# Binding a strand edge of the DUF7718 domain-containing protein

The surface covered on the DUF7718 domain-containing protein centers on an exposed β-strand, with a hydrophobic patch toward one end and arginines alongside. A 90-residue minibinder meets it with a strand, a helix and a loop. All structures and binding outcomes here are computed, not measured.

Target sequence: MKLTRHTYLLTLNDRKRHEHVTEQGAVKQFTVQYETFIEGNWCPVIRYDTAHGFPHMDRIRPDDTVEKIPLLTKDLGEALTFADQDIDENWARYKEAYLKRKRA

Starting binder: MKNTLKVEIKNGKVRIVEKSSSSEILKKGIKSLEFKQFANALVNNELADKEIVHFKFIDADGYLFKADATVKVEEDGSQSFLVIVELLSQ

The predicted pose of the binder on its target:
């Protein structure tokens, strides 16, 4: 099994991180996570992963509590593509919601 | 065929390593404020060995570049980055 990590800088203070476990070229599990840099720390905001044997989305709050949302996606390829696209398109909205809760 | 330039980033400092397709646009791009900020952002970043960091930026002239930086953890624990910079379009 091979662990591969990619980081995509959306801005200098906002990044999408991929972590894939592959076996002979097949993706066996993944994590795709949006993080933002706040006060010296990269803080997770949204995480898609395949923990517990199925793909799901975590909305992470500033106090590190988590709202877990299962995906309706049937396979890992579709889940990965959806997760990647969702973060690319929506990270700024997720960031604003996160910061609003942090200020509250 | 590709308009690319290979550089090394270590301690925020950029050094040209290999000229695959050397153009003045690419050389200007790696001297841009945007690329220098990228190079500085890699300092003290909690990245794993062999992780690949991807960054797109637009310089002051409106040229769009892609930087793909591969992390190398040195024997002393410090990081260097082998970066392929590609001109995509204006």
């Amino acid at each position: 099994m091979k662990l591969t990590r990619h980081t995509y800088l959306l801005t200098l203070n906002d990044r999408k991180r991929h972590e894939h476990v592959t076996e002979q070229g097949a993706v066996k599990q993944f994590t795709v996570q949006y993080e933002t840099f706040i006060e010296g720390n990269w803080c997770p905001v949204i995480r898609y992963d395949t923990a517990h044997g199925f793909p799901h989305m975590d909305r992470i709050r500033p106090d590190d509590t988590v709202e877990k949302i299962p995906l309706l996606t049937k396979d890992l390829g579709e889940a990965l593509t959806f997760a990647d696209q969702d973060i690319d398109e929506n990270w700024a909205r997720y960031k604003e919601a996160y910061l609003k809760r942090k200020r509250a | 065929m590709k308009n690319t330039l290979k550089v090394e980033i270590k301690n925020g400092k950029v050094r040209i390593v290999e000229k695959s397709s050397s153009s003045e646009i690419l050389k200007k791009g790696i001297k841009s404020l945007e690329f220098k900020q990228f190079a500085n952002a890699l300092v003290n970043n909690e990245l794993a060995d062999k992780e690949i960091v991807h960054f797109k930026f637009i310089d002051a002239d409106g040229y769009l570049f892609k930087a793909d930086a591969t992390v190398k953890v040195e024997e002393d624990g410090s990081q260097s980055f082998l970066v392929i910079v590609e001109l995509l379009s204006q």

Binder strand 3 pairs with target R5, T7 and L9 through backbone hydrogen bonds from I52 and H54, while helix 2 rests against target L9 and L12. Residues belong to the binder unless marked as the target's. Each variant is compared with the incumbent, the best design so far.

## Strand 3 and its neighbors

Due to V53T, the predicted interaction is severely undermined. V53 lies against target T7 and L9, whereas the threonine variant cannot be placed reliably. The two side chains are similar in shape, so replacing a methyl with a hydroxyl probably spoils a nonpolar contact.

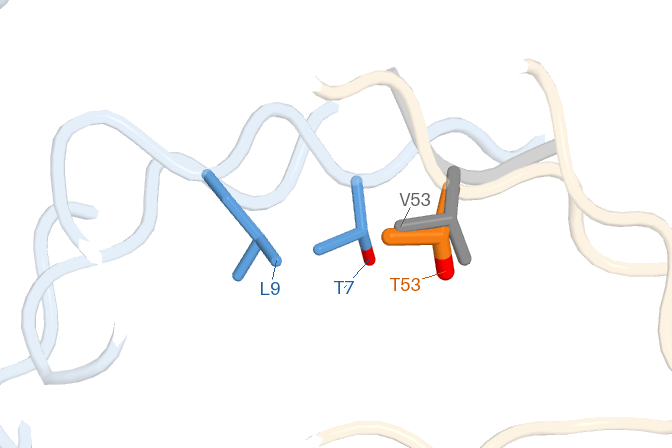
V53T beside target T7 and L9, with the old side chain gray, the new one orange and target residues blue. Throughout, dashed lines are the polar contacts of just the one model drawn; a bond that most other predictions lack is treated as absent in the text.

With E51K installed, the design is expected to prove a far inferior binder. E51 touches target R5, hydrogen-bonds to target T7 and forms a salt bridge with target R17. The lysine variant yields no dependable pose, but repulsion from the arginines is a plausible cause.

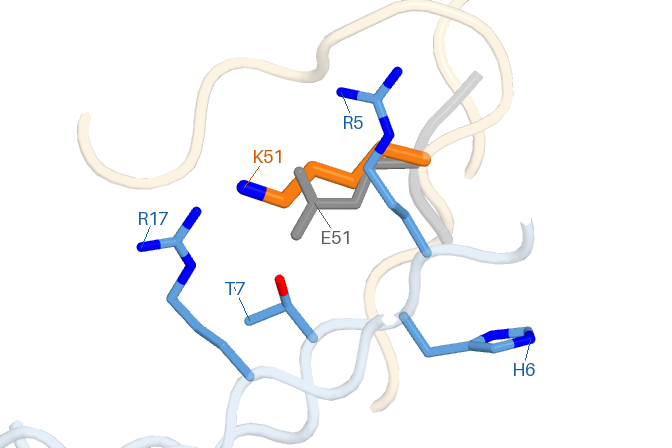
E51K with target R5, H6, T7 and R17.

The modeled complex suggests that Q37I/E51Y greatly loosens binding. On helix 2, I37 keeps glutamine's contact with target L12. Y51 spreads across target R5, H6, T7 and R17 and hydrogen-bonds to target E19, but gives up the salt bridge. That loss may outweigh the added packing, although neither mutation is isolated.

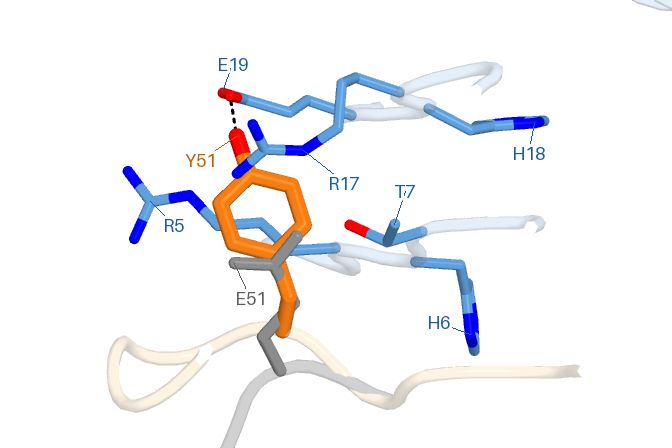
E51Y among target R5, H6, T7, R17 and E19.

For the binder carrying F38D, predicted association is on par with the incumbent. On helix 2, F38 touches target L9, while aspartate finds no lasting partner. The binder shifts, and Q37 and F55 both leave target L12. The contacts do not explain why these losses are tolerated.

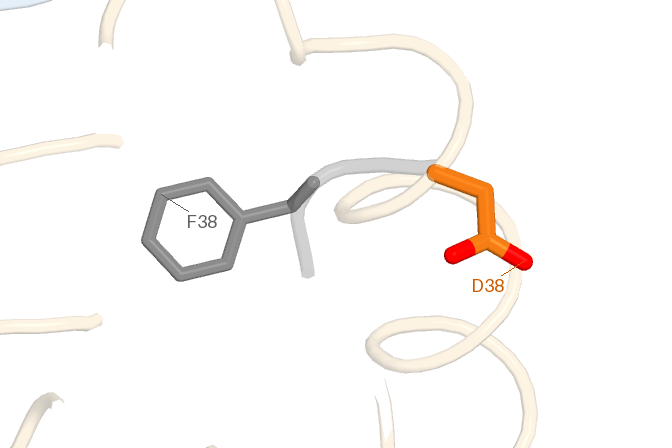
F38D, with the old binder overlaid on the new pose.

Where F55V is made, computed affinity slips. From strand 3, phenylalanine spans target L9 and L12, but valine reaches only L9. The smaller side chain presumably covers too little of this hydrophobic patch.

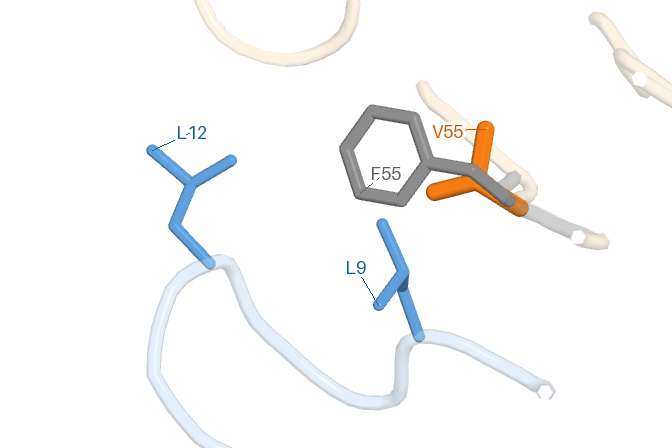
F55V beside target L9 and L12.

Due to E51M, the modeled interaction is undermined. Methionine still touches target R5 but loses the hydrogen bond to target T7 and the salt bridge to target R17. Nearby, A48 parts from target R5. Packing alone appears unable to replace the carboxylate.

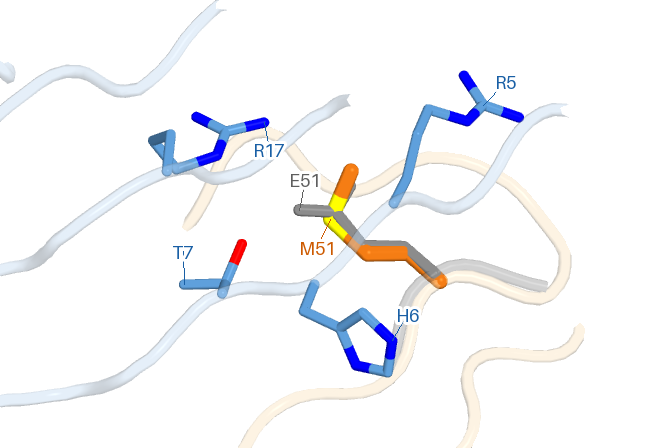
E51M with target R5, H6, T7 and R17.

## The loop and the supporting strands

With L47A installed, the design is predicted to be a roughly equivalent binder. This loop leucine only grazes target T7, R15 and R17, and alanine just brushes the last of these, so there is probably little to lose. N44 gains contact with target F37, and N45 a backbone hydrogen bond to target R15. The starting design remains the incumbent.

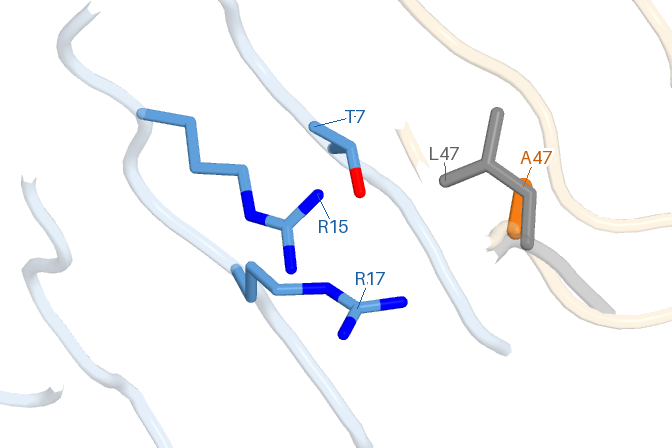
L47A near target T7, R15 and R17.

Modeling suggests that T70H/E86K tightens binding, and this variant becomes the incumbent. The positions lie on strands 4 and 5, and neither holds a steady contact with the target before or after. The contacts offer no explanation, and neither mutation can be credited alone.

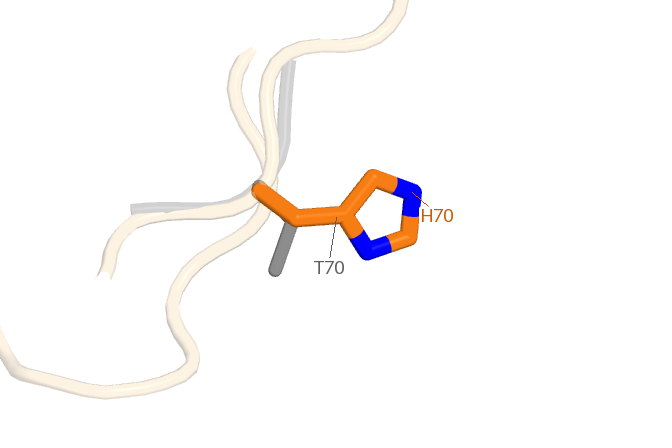
T70H, with no target residue close enough to draw.

## Helix 2 and the adjoining interface

For the binder carrying A41V, computed association is favored over the incumbent. Alanine on helix 2 makes no persistent contact, whereas valine reaches target L9, probably filling a nonpolar gap. V41 is carried forward.

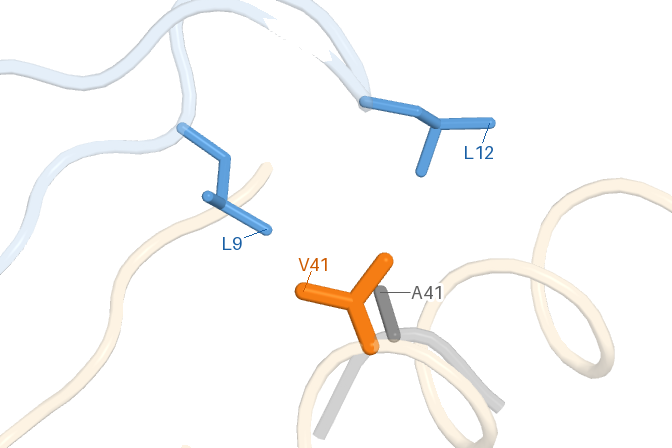
A41V beside target L9 and L12.

Where A48Q/E51K is made, predicted affinity falls steeply. In the loop, Q48 keeps alanine's contact with target R5 and adds a hydrogen bond to it. K51 still touches target R5 and hydrogen-bonds to target T7, but now sets a positive charge beside target R17. Given the result for E51K alone, charge reversal is the likely cause.

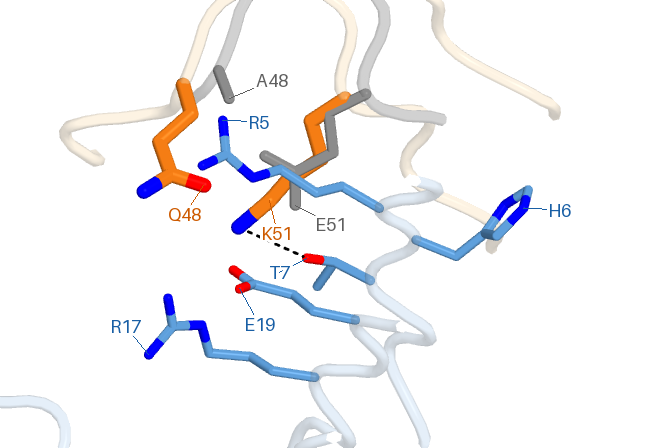
A48Q/E51K among target R5, H6, T7, R17 and E19.

V41I leaves the modeled interaction essentially undisturbed. Isoleucine extends the contact from target L9 to target L12, while V53 loses touch with target L9. The gain and loss may cancel, and valine stays.

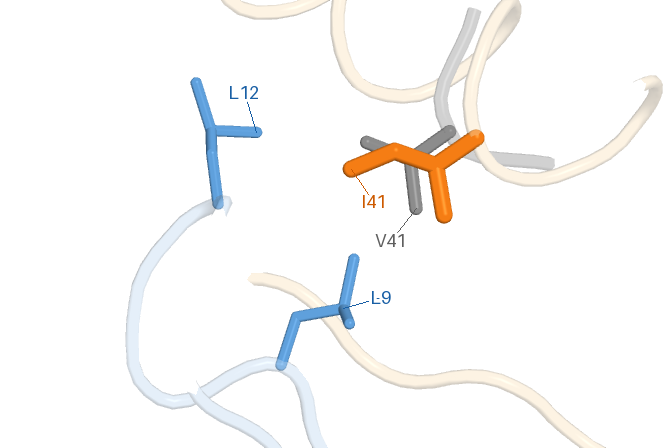
V41I beside target L9 and L12.

With N45D installed, the design is expected to bind about equally well. The loop asparagine hydrogen-bonds to target R15 and W42, and aspartate exchanges those bonds for a salt bridge with the same arginine. The trade appears even, and N45 is retained.

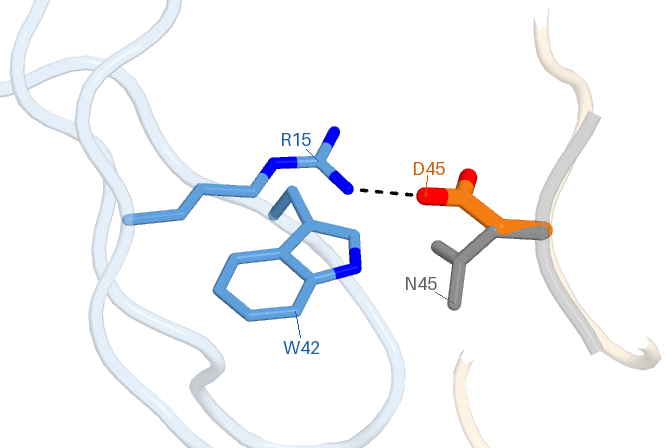
N45D with target R15 and W42.

The modeled complex indicates that V53S loosens binding sharply. Valine nestles against target T7 and L9, while serine scarcely reaches the former. N45 also loses its hydrogen bond to target R15 and settles against target W42. As with threonine, a polar side chain seems poorly suited to this strand position.

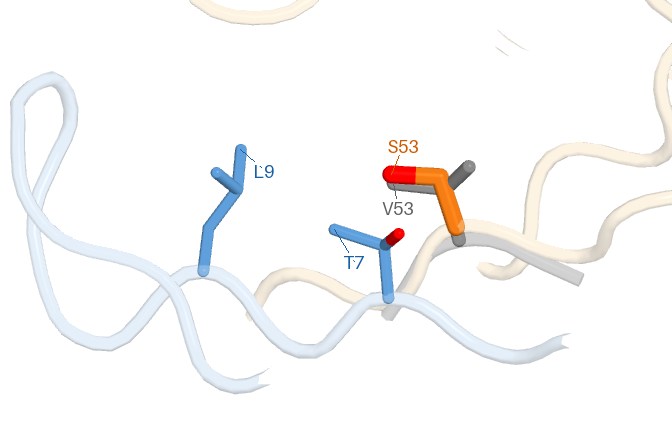
V53S beside target T7 and L9.

For the binder carrying F38Y, predicted association is favored over the incumbent. Phenylalanine touches only target L9, whereas tyrosine covers target L9, T11 and L12, although F55 gives up target L12. The hydroxyl shows no hydrogen bond to the target, so the benefit may come from how the ring sits. Y38 is carried forward.

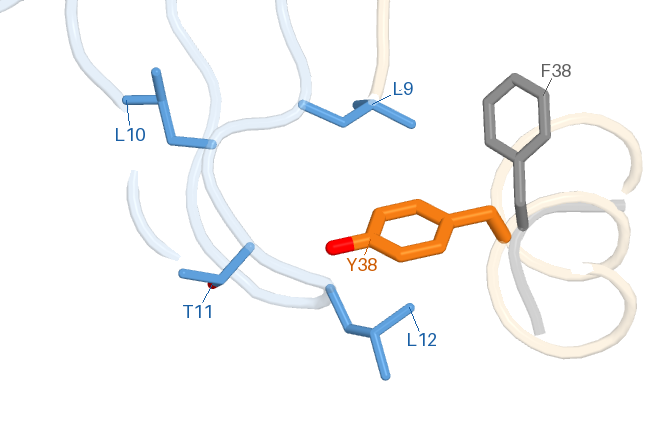
F38Y along target L9, L10, T11 and L12.

Where V41I is made alongside Y38, computed affinity is largely preserved. Isoleucine again adds target L12 to valine's contact with target L9. Q37 and Y38 already cover target L12, which may leave little to gain, and V41 remains.

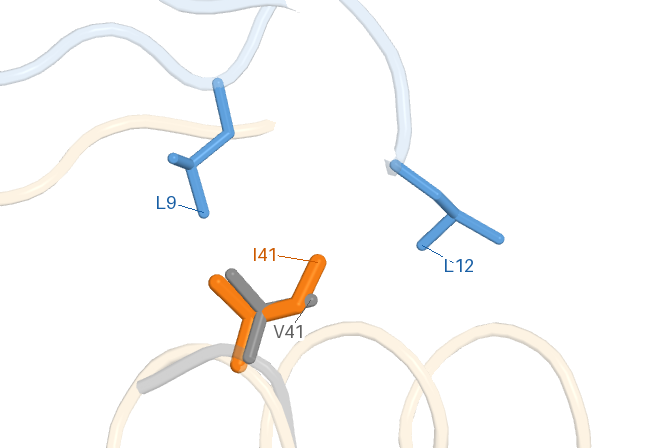
V41I with target L9 and L12.

Due to Q37W/H54S, the predicted interaction is badly undermined. W37 touches target L12 as glutamine does, and V41 now reaches it too. On strand 3, S54 preserves the backbone pairing, a hydrogen bond to target H6 and contact with target Y8, but lacks histidine's packing against target H6. Either the missing ring or the bulky tryptophan could be responsible.

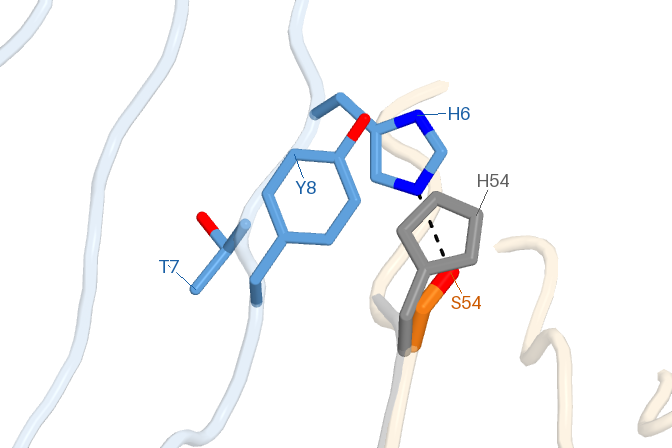
H54S opposite target H6, T7 and Y8.

With Y38W installed, the design is expected to prove an inferior binder. Tryptophan meets target L9, T11 and L12 just as tyrosine does. However, V41 moves from target L9 to L12, and N45 loses its hydrogen bond to target W42, suggesting that the larger ring unsettles its neighbors.

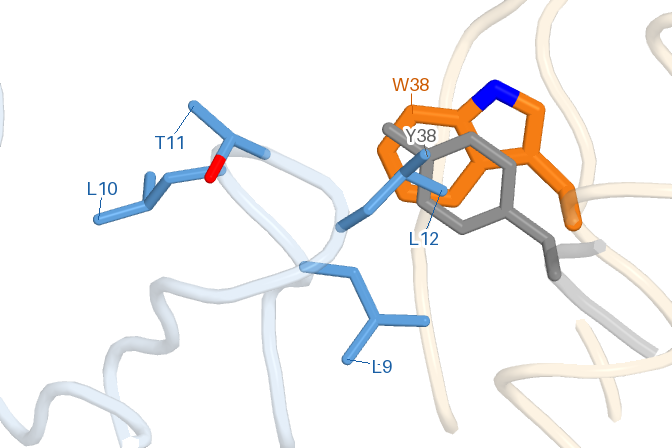
Y38W along target L9, L10, T11 and L12.

The model suggests that V17I/Y38F loosens binding relative to the incumbent. Loop position 17 makes no steady target contact with either side chain. F38 keeps target L9 but releases target T11 and L12, while F55 regains target L12. This mirrors F38Y, so the reversion probably accounts for the decline, though V17I is not tested alone.

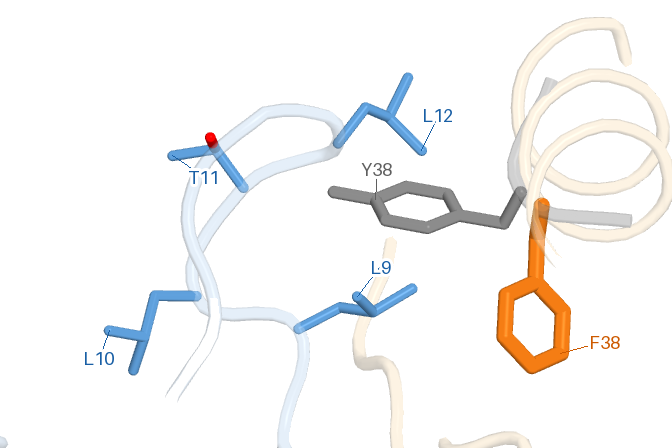
Y38F along target L9, L10, T11 and L12.

## The whole interface

The best design carries F38Y/A41V/T70H/E86K. Its interface is modeled with confidence, and it is predicted to bind far better than the start.

Final binder: MKNTLKVEIKNGKVRIVEKSSSSEILKKGIKSLEFKQYANVLVNNELADKEIVHFKFIDADGYLFKADAHVKVEEDGSQSFLVIVKLLSQ

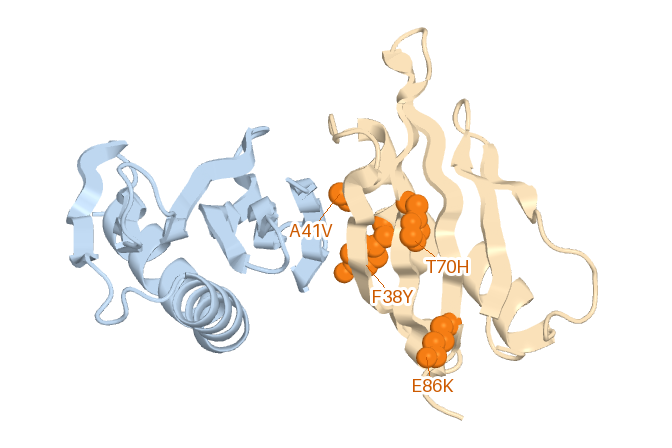
The final complex, with the target pale blue, the binder pale orange and side chains that differ from the start as orange spheres.

The predictions favor a binder that pairs with the target's strand through I52 and H54, places glutamate at 51 beside target R17, and keeps nonpolar valine at 53 against target T7 and L9. Around target L9 and L12, they favor tyrosine at 38, valine or isoleucine at 41, and phenylalanine over valine at 55. The loop tolerates N45D and L47A, and T70H/E86K helps as a pair for reasons the contacts do not reveal.

The predictions disfavor losing or reversing the charge at 51, small polar side chains at 53, tryptophan at 38, and the combination Q37W/H54S.